# Side-chain substitutions in a minibinder against the PpiC domain of PrsA

The target is the PpiC domain of the foldase PrsA from Streptococcus mutans serotype c.

Target sequence: KPEVTAQVIQLDSEDKAKSVLEEAKADGADFAKIAKDNTKGDKTEYSFDSGSTNLPSQVLSAALNLDKDGVSDVIKASDSTTYKPVYYIVKITK

Starting binder sequence: GILDREEFYEMLEPILFYLKDPMYSDLLIIVMNDVKNGKEIDLEIAIDLLEDIIEVSPDEEEVSEKAEEAIEFLEDVIEN

Backbone model:
């Protein structure tokens, strides 16, 4: 299967994630800038396929079902370092 | 101190059994697997998870009581 590339936003609050998602889906939104402004950490661009381990399986599953330029809903995952919920929004770019 | 992993794991089992929140159930399973597999556990972060579990389970006395016992157990390990 071909590898896809996505912009990824990682957030530690569901309410913040919902707010960021609304911003990201607005007409003319710059998803890459929104990701850089909001993501936890420095990395916003990921490339992956169905066998990758660089993102949680919940994120890979949701992202790989999107068409090019598709934006996910808020994806709930778990951070095994902090034992906290973590929330993702992804947009497929390639 | 040194964490007795078998005892800690056994303290977590009843919490998981009664916990209704699906996200925190998944997080608790992660901790239980880390304990079982010998992964080093940050005890203060584990305490934070147990406190969050109490917060999301306000009407579940069994969950709260067992989580508080587990917190006290971990606090004793940290202090001794």
């Amino acid at each position: 299967k071909p590898e896809v590339t996505a912009q990824v936003i990682q957030l530690d609050s569901e309410d913040k994630a919902k707010s960021v998602l609304e911003e990201a889906k607005a007409d003319g939104a710059d998803f890459a800038k929104i990701a850089k402004d909001n993501t936890k950490g420095d990395k916003t661009e990921y490339s992956f396929d169905s066998g990758s381990t660089n993102l949680p399986s919940q994120v890979l599953s949701a992202a790989l079902n999107l068409d090019k330029d598709g934006v996910s809903d808020v994806i709930k995952a778990s951070d095994s370092t902090t034992y906290k919920p973590v929330y993702y929004i992804v947009k497929i770019t390639k | 101190g040194i964490l007795d992993r078998e005892e800690f794991y056994e303290m977590l089992e009843p919490i998981l059994f009664y916990l209704k929140d699906p996200m925190y159930s998944d997080l608790l399973i992660i901790v239980m697997n880390d304990v079982k597999n010998g992964k080093e556990i940050d005890l203060e972060i584990a305490i934070d998870l147990l406190e969050d579990i109490i917060e999301v389970s306000p009407d579940e006395e069994e969950v709260s009581e067992k989580a508080e016992e587990a917190i006290e157990f971990l606090e004793d390990v940290i202090e001794n």

All structures and outcomes here are computed, so every statement about binding is a prediction and none is a measurement.

(1) The first round changes the binder from V to W at position 31 and I to V at position 45. Both original residues touch target Y83, and I45 also meets target T82. With these substitutions installed, the binder is predicted to be inferior, so the starting design remains the parent sequence. No reliable bound arrangement emerges. Tryptophan may crowd the target tyrosine, or the shorter valine may support it less well.

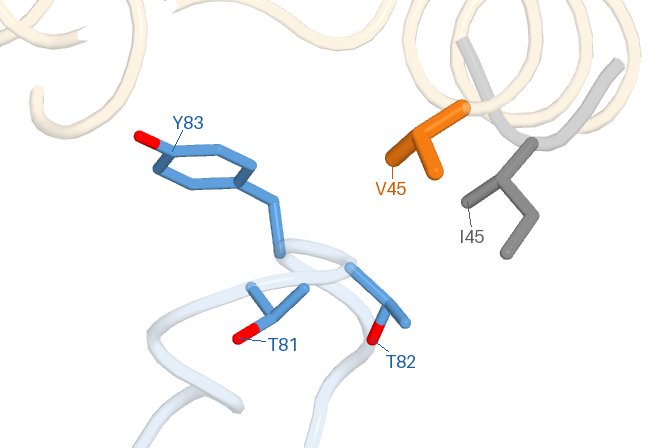
I to V at binder position 45 beside target T81, T82 and Y83, with the old side chain gray, the new one orange and target residues blue. Each close-up shows one of several predicted models, with close polar atoms joined by dashes; only those that persist from model to model count as bonds in the text.

(2) This round combines L to M at position 27, I to S at position 45 and A to Y at position 46. Binder L27 lies against target S78, Y83, K84 and P85, and I45 against target T82 and Y83, while A46 has no consistent contact. It would seem that the combination leaves predicted affinity lower. The binder cannot be placed with confidence, perhaps because two branched hydrophobic supports for target Y83 are replaced together.

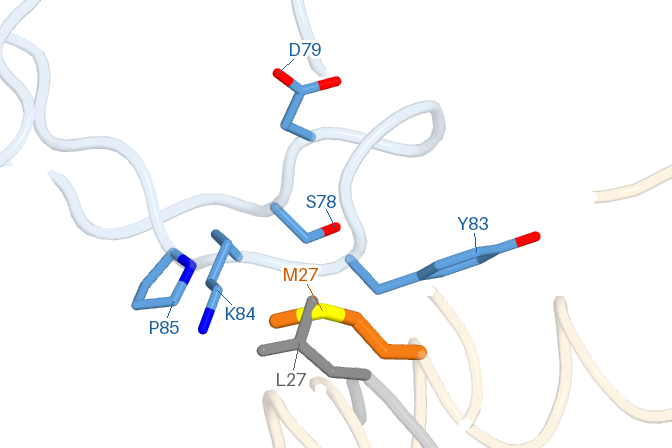
L to M at binder position 27, with target S78, D79, Y83, K84 and P85.

(3) Next come D to V at position 34 and K to L at position 39. Binder D34 hydrogen-bonds to target Y83, and the loop residue K39 only grazes target S80. If these are engineered in, the target is expected to find the binder a looser partner. The modelled placement becomes uncertain, plausibly because a valine side chain cannot accept a hydrogen bond.

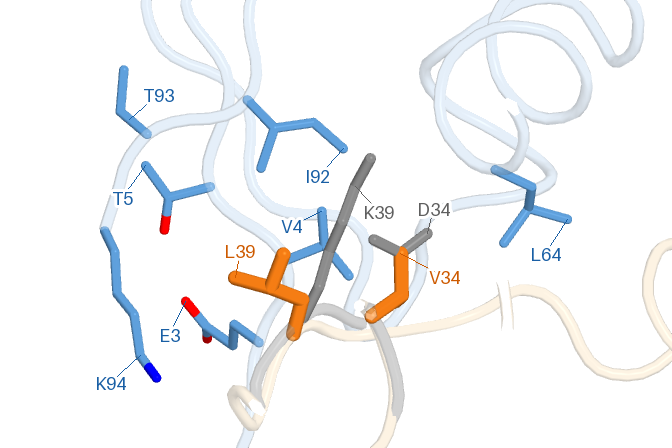
K to L at position 39 and D to V at position 34, with the old binder laid onto the new pose near target E3, V4, T5, L64, I92, T93 and K94.

(4) The substitutions are V to L at position 31 and L to F at position 49, where both old residues touch target Y83. Compared with the parent sequence, the pair produces tighter predicted binding and is carried forward. Both new residues still meet that tyrosine. Binder D48 gains a salt bridge to target K84, while binder I30 loses target S80. Fuller packing or the added charge pair could explain the gain, but neither substitution can be credited alone.

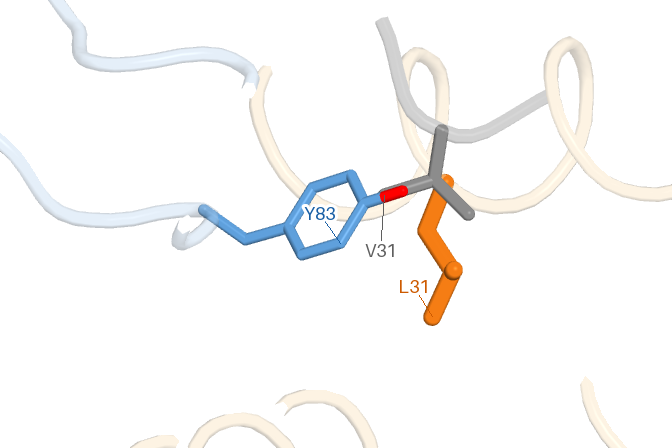
V to L at binder position 31, beside target Y83.

(5) This round makes M to D at position 23, L to W at position 31 and D to F at position 34. Binder M23 rests on target K76 and P85, while L31 and D34 engage target Y83. Against the target, this form is predicted to perform far worse than the parent sequence. It finds no dependable orientation. A charge at a packing position, excess bulk and a missing hydrogen bond are all possible causes.

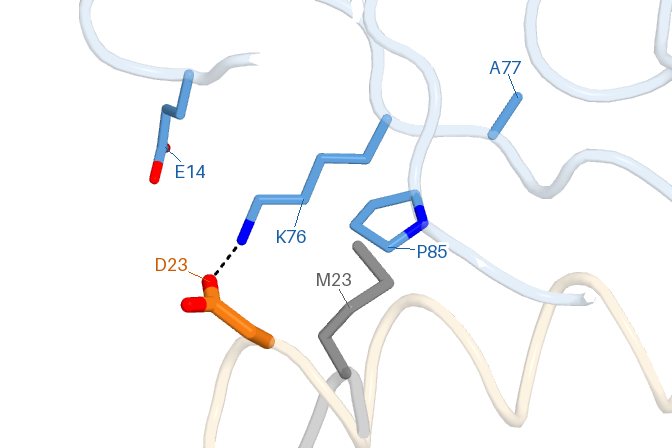
M to D at binder position 23, with target E14, K76, A77 and P85.

(6) Here M to F at position 23 accompanies I to M at position 30. The old methionine touches target K76 and P85, and the isoleucine touches target Y83. With both installed, the design is predicted to be a roughly equivalent binder, and the parent sequence stands. F23 additionally reaches target A77 and S78, and M30 reaches target S80. Binder Y24 loses target P85, however, which may offset the wider coverage.

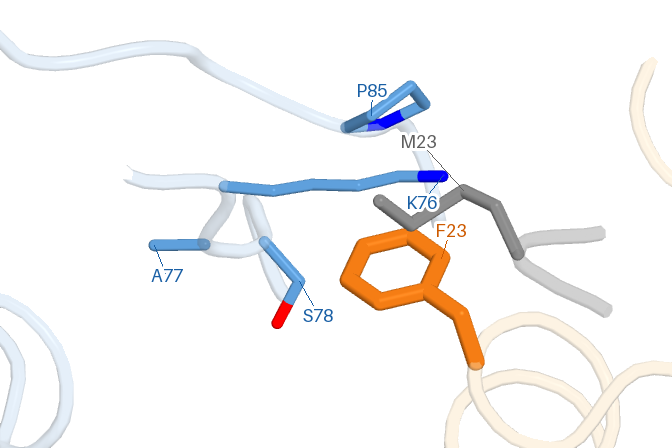
M to F at binder position 23, with target K76, A77, S78 and P85.

(7) The binder receives K to E at position 20, L to R at position 31 and F to A at position 49. K20 has no persistent contact, whereas L31 and F49 touch target Y83. These appear to leave computed affinity about where it was, and they are not retained. R31 and A49 both still meet the tyrosine, suggesting that position 49 needs no large ring. Binder M23 and D34 gain packing, perhaps compensating as binder I45 loses target Y83 and binder D52 loses its salt bridge to target K84.

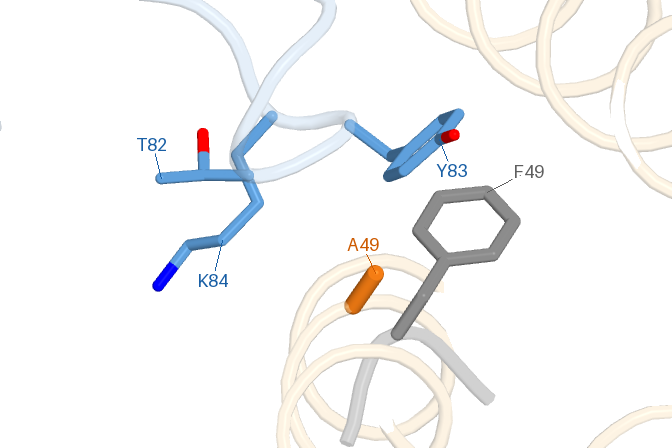
F to A at binder position 49, with target T82, Y83 and K84.

(8) This round introduces D to A at position 34, F to Y at position 49 and D to Q at position 52. D34 hydrogen-bonds to target Y83, F49 lies against it, and D52 pairs with target K84. The target is expected to find this variant a much looser partner. No trustworthy complex results. Losing both carboxylates may remove interactions that orient the binder, although the added hydroxyl could also fit poorly.

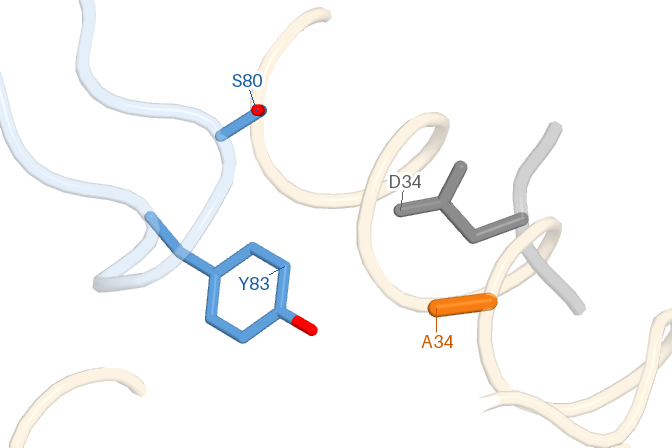
D to A at binder position 34, with target S80 and Y83.

(9) The substitutions are M to I at position 23, F to L at position 49 and D to W at position 52. On the target, the old residues contact K76 and P85, Y83, and K84, respectively. Relative to the parent sequence, the set produces looser modelled binding. I23 and L49 keep their partners, but W52 makes no stable contact, and binder I45 disengages. Neither binder position 48 nor 52 now forms a salt bridge with target K84. These losses probably outweigh gains such as a bridge from binder D21 to target K76.

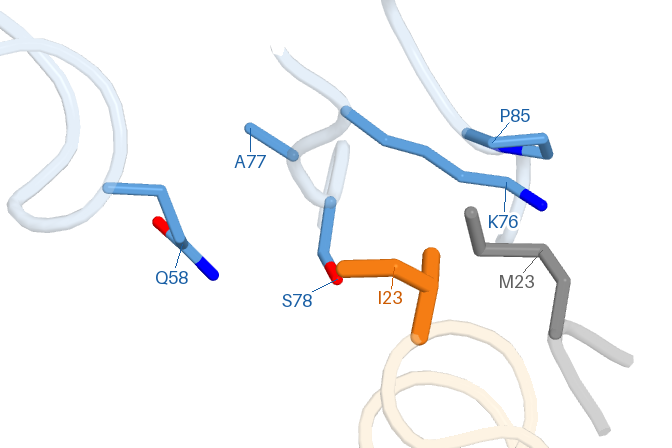
M to I at binder position 23, with target Q58, K76, A77, S78 and P85.

(10) This round joins L to Y at position 16, M to F at position 23 and F to A at position 49. L16 has no regular contact, M23 touches target K76 and P85, and F49 touches target Y83. This form is predicted to perform better than the parent sequence and replaces it. F23 extends to target A77 and S78, A49 keeps target Y83, and Y16 gains no lasting contact. Binder I30 and D34 add packing, while binder D52 touches target K84 without a salt bridge. The broad F23 ring may suit the target strand, but it and A49 each appeared in a neutral round, so the combination, or Y16, may matter.

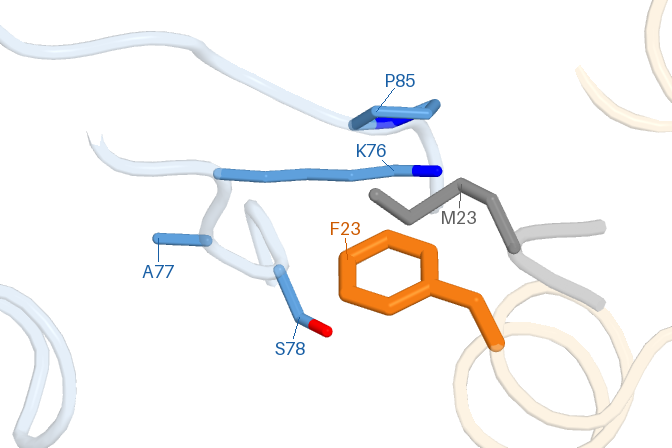
M to F at binder position 23, beside target K76, A77, S78 and P85.

(11) Next are I to M at position 30, D to N at position 52 and S to Q at position 64. I30 touches target S80 and Y83, D52 touches target K84, and S64 has no steady partner. With these installed, the binder is predicted to prove superior, and it becomes the parent sequence. M30 additionally reaches target S78, N52 still lies against target K84, and Q64 remains unengaged. The reach of the flexible methionine is a plausible contributor, and a charge at position 52 appears dispensable here.

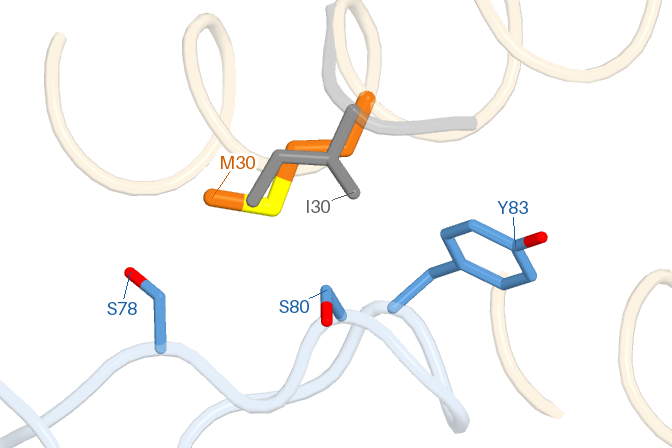
I to M at binder position 30, with target S78, S80 and Y83.

(12) The binder's second helix takes Y to V at position 24, L to I at position 27 and D to I at position 34. Y24 touches target P85, L27 spans target S78 and Y83 to P85, and D34 hydrogen-bonds to target Y83. It would seem that predicted affinity ends up far lower. The bound arrangement is unresolved. All three newcomers branch at the beta carbon, which may strain the helix or its packing, and isoleucine cannot replace the hydrogen bond.

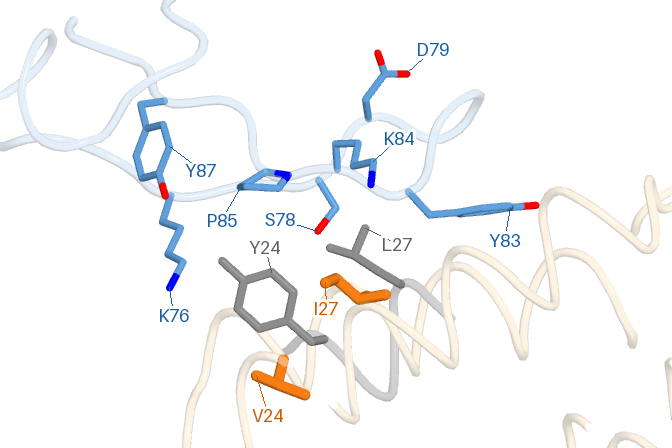
L to I at binder position 27 and Y to V at position 24, with target K76, S78, D79, Y83, K84, P85 and Y87.

(13) This round pairs Y to D at position 24 with D to E at position 48. Y24 rests on target P85, and D48 forms a salt bridge with target K84. The target is expected to find this binder an essentially unchanged partner, and the parent sequence is kept. E48 preserves the bridge, D24 has no consistent contact, and binder M30 loses target S78. The ring at position 24 therefore seems peripheral.

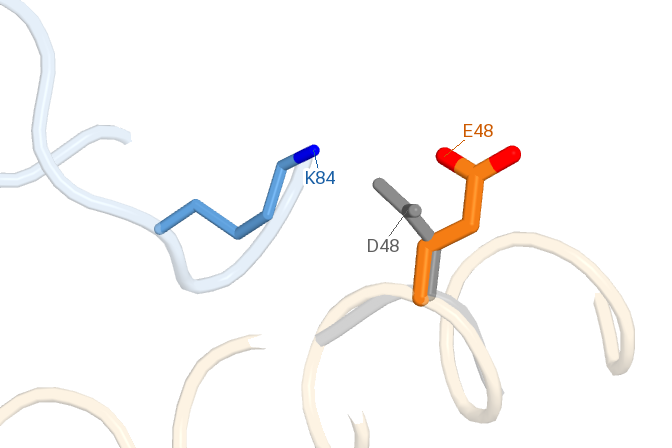
D to E at binder position 48, beside target K84.

(14) The substitutions are F to Q at position 23, I to V at position 45 and A to F at position 49. F23 covers target K76 to S78 and P85, I45 meets target T82 and Y83, and A49 meets that same tyrosine. Compared with the parent sequence, they produce looser predicted binding. Q23 keeps target P85 and hydrogen-bonds to target Y87 but gives up the rest, while V45 and F49 retain their partners. Binder N52 loses target K84. New hydrogen bonds, including one from binder K39 to the backbone of target S80, apparently do not repay the lost packing.

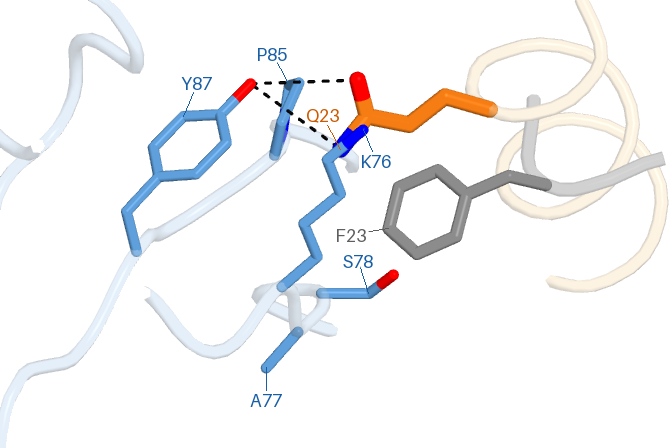
F to Q at binder position 23, with target K76, A77, S78, P85 and Y87.

(15) This round makes L to V at position 27, M to I at position 30 and I to H at position 45. All three old residues touch target Y83 and parts of the surrounding stretch from S78 to P85. This form is computed to perform worse than the parent sequence. V27 and I30 reach only the tyrosine, while H45 leaves it, keeping target T82 and hydrogen-bonding to the backbone of target T81. Binder D48 also loses its salt bridge. Shorter reach from the second helix probably contributes.

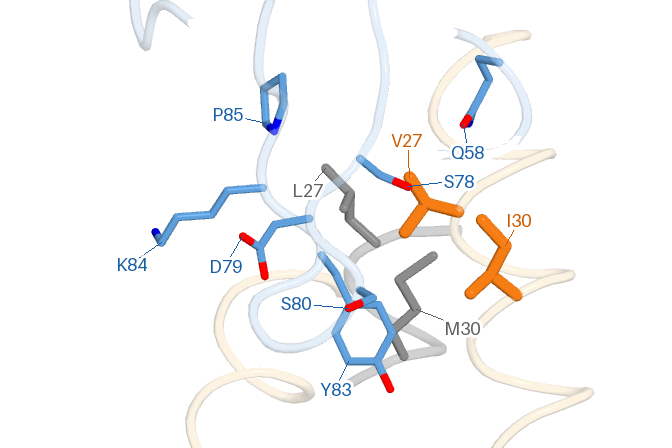
L to V at binder position 27 and M to I at position 30, with target Q58, S78, D79, S80, Y83, K84 and P85.

(16) The binder receives L to F at position 31, D to Q at position 48 and A to Q at position 49. L31 and A49 touch target Y83, and D48 pairs with target K84. With these installed, it is predicted to be a markedly inferior binder. Its position on the target is too uncertain to assign contacts. Possible causes are the loss of the remaining acid beside the lysine and the arrival of a rigid ring and a polar amide beside the tyrosine.

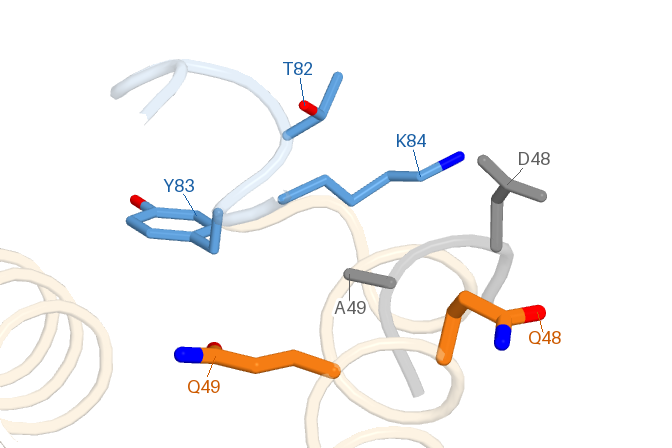
A to Q at binder position 49 and D to Q at position 48, with target T82, Y83 and K84.

(17) Here the substitutions are E to K at position 10, F to M at position 23 and D to E at position 48. E10 has no stable contact, F23 covers target K76 to S78 and P85, and D48 bridges to target K84. They appear to leave modelled affinity much lower. E48 keeps the bridge and K10 stays unengaged, but M23 misses target S78, and binder A49 and N52 lose their contacts. Because E48 is tolerated in round 13, suspicion falls on the lost ring or the charge reversal, though the contacts hardly explain so large a drop.

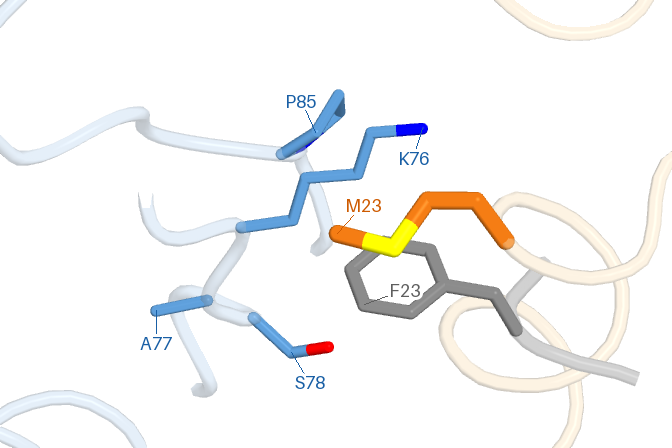
F to M at binder position 23, with target K76, A77, S78 and P85.

(18) This round combines L to A at position 27, I to H at position 45 and N to Q at position 52. L27 spans target S78 and Y83 to P85, I45 touches target T82 and Y83, and N52 touches target K84. The target is expected to find this a far looser partner. A27 retains only target Y83 and K84, H45 again trades the tyrosine for the backbone of target T81, and Q52 keeps target K84. Binder F23 slips off target A77 and S78, and binder M30 off target Y83, suggesting that lost central packing unsettles its neighbours.

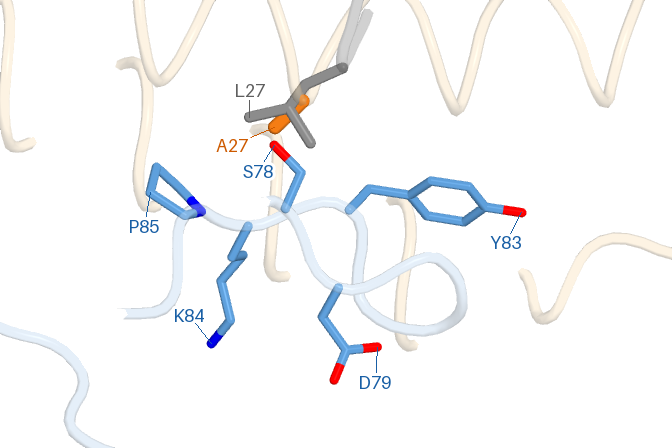
L to A at binder position 27, with target S78, D79, Y83, K84 and P85.

The best design overall is the one from round 11: GILDREEFYEMLEPIYFYLKDPFYSDLLIMLMNDVKNGKEIDLEIAIDALENIIEVSPDEEEVQEKAEEAIEFLEDVIEN

It differs from the start by carrying Y16, F23, M30, L31, A49, N52 and Q64. It is predicted to bind far better than the starting design, although its interface is modelled with only moderate confidence.

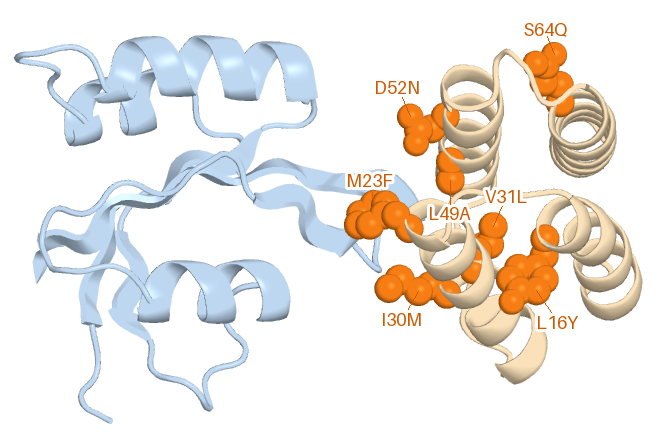
The final complex, with the target pale blue, the binder pale orange and the side chains that differ from the start as orange spheres.

The predictions favor a binder whose second and third helices surround target Y83 and cover the adjoining strands and loop from K76 to P85. Since every round changes several residues, the preferences at single positions are inferences. Binder L27 and I45 appear to supply the central hydrophobic packing, and D34 the hydrogen bond to the tyrosine, as every variant replacing any of them is predicted to bind less well. Around them, the favored binder has a phenylalanine at position 23 over target K76 to S78 and P85, a flexible methionine at 30, leucine at 31, and an acid at 48 facing target K84. Position 49 accepts nonpolar side chains as small as alanine, position 52 accepts aspartate or asparagine, and position 24 can do without its ring.

The predictions disfavor combinations that put aromatic rings at binder position 31, polar groups at 23, 45 or 49, or larger residues at 52. They also argue against shortening L27, leaving target K84 without an acidic partner, or exchanging broad packing for hydrogen bonds at the edge of the site.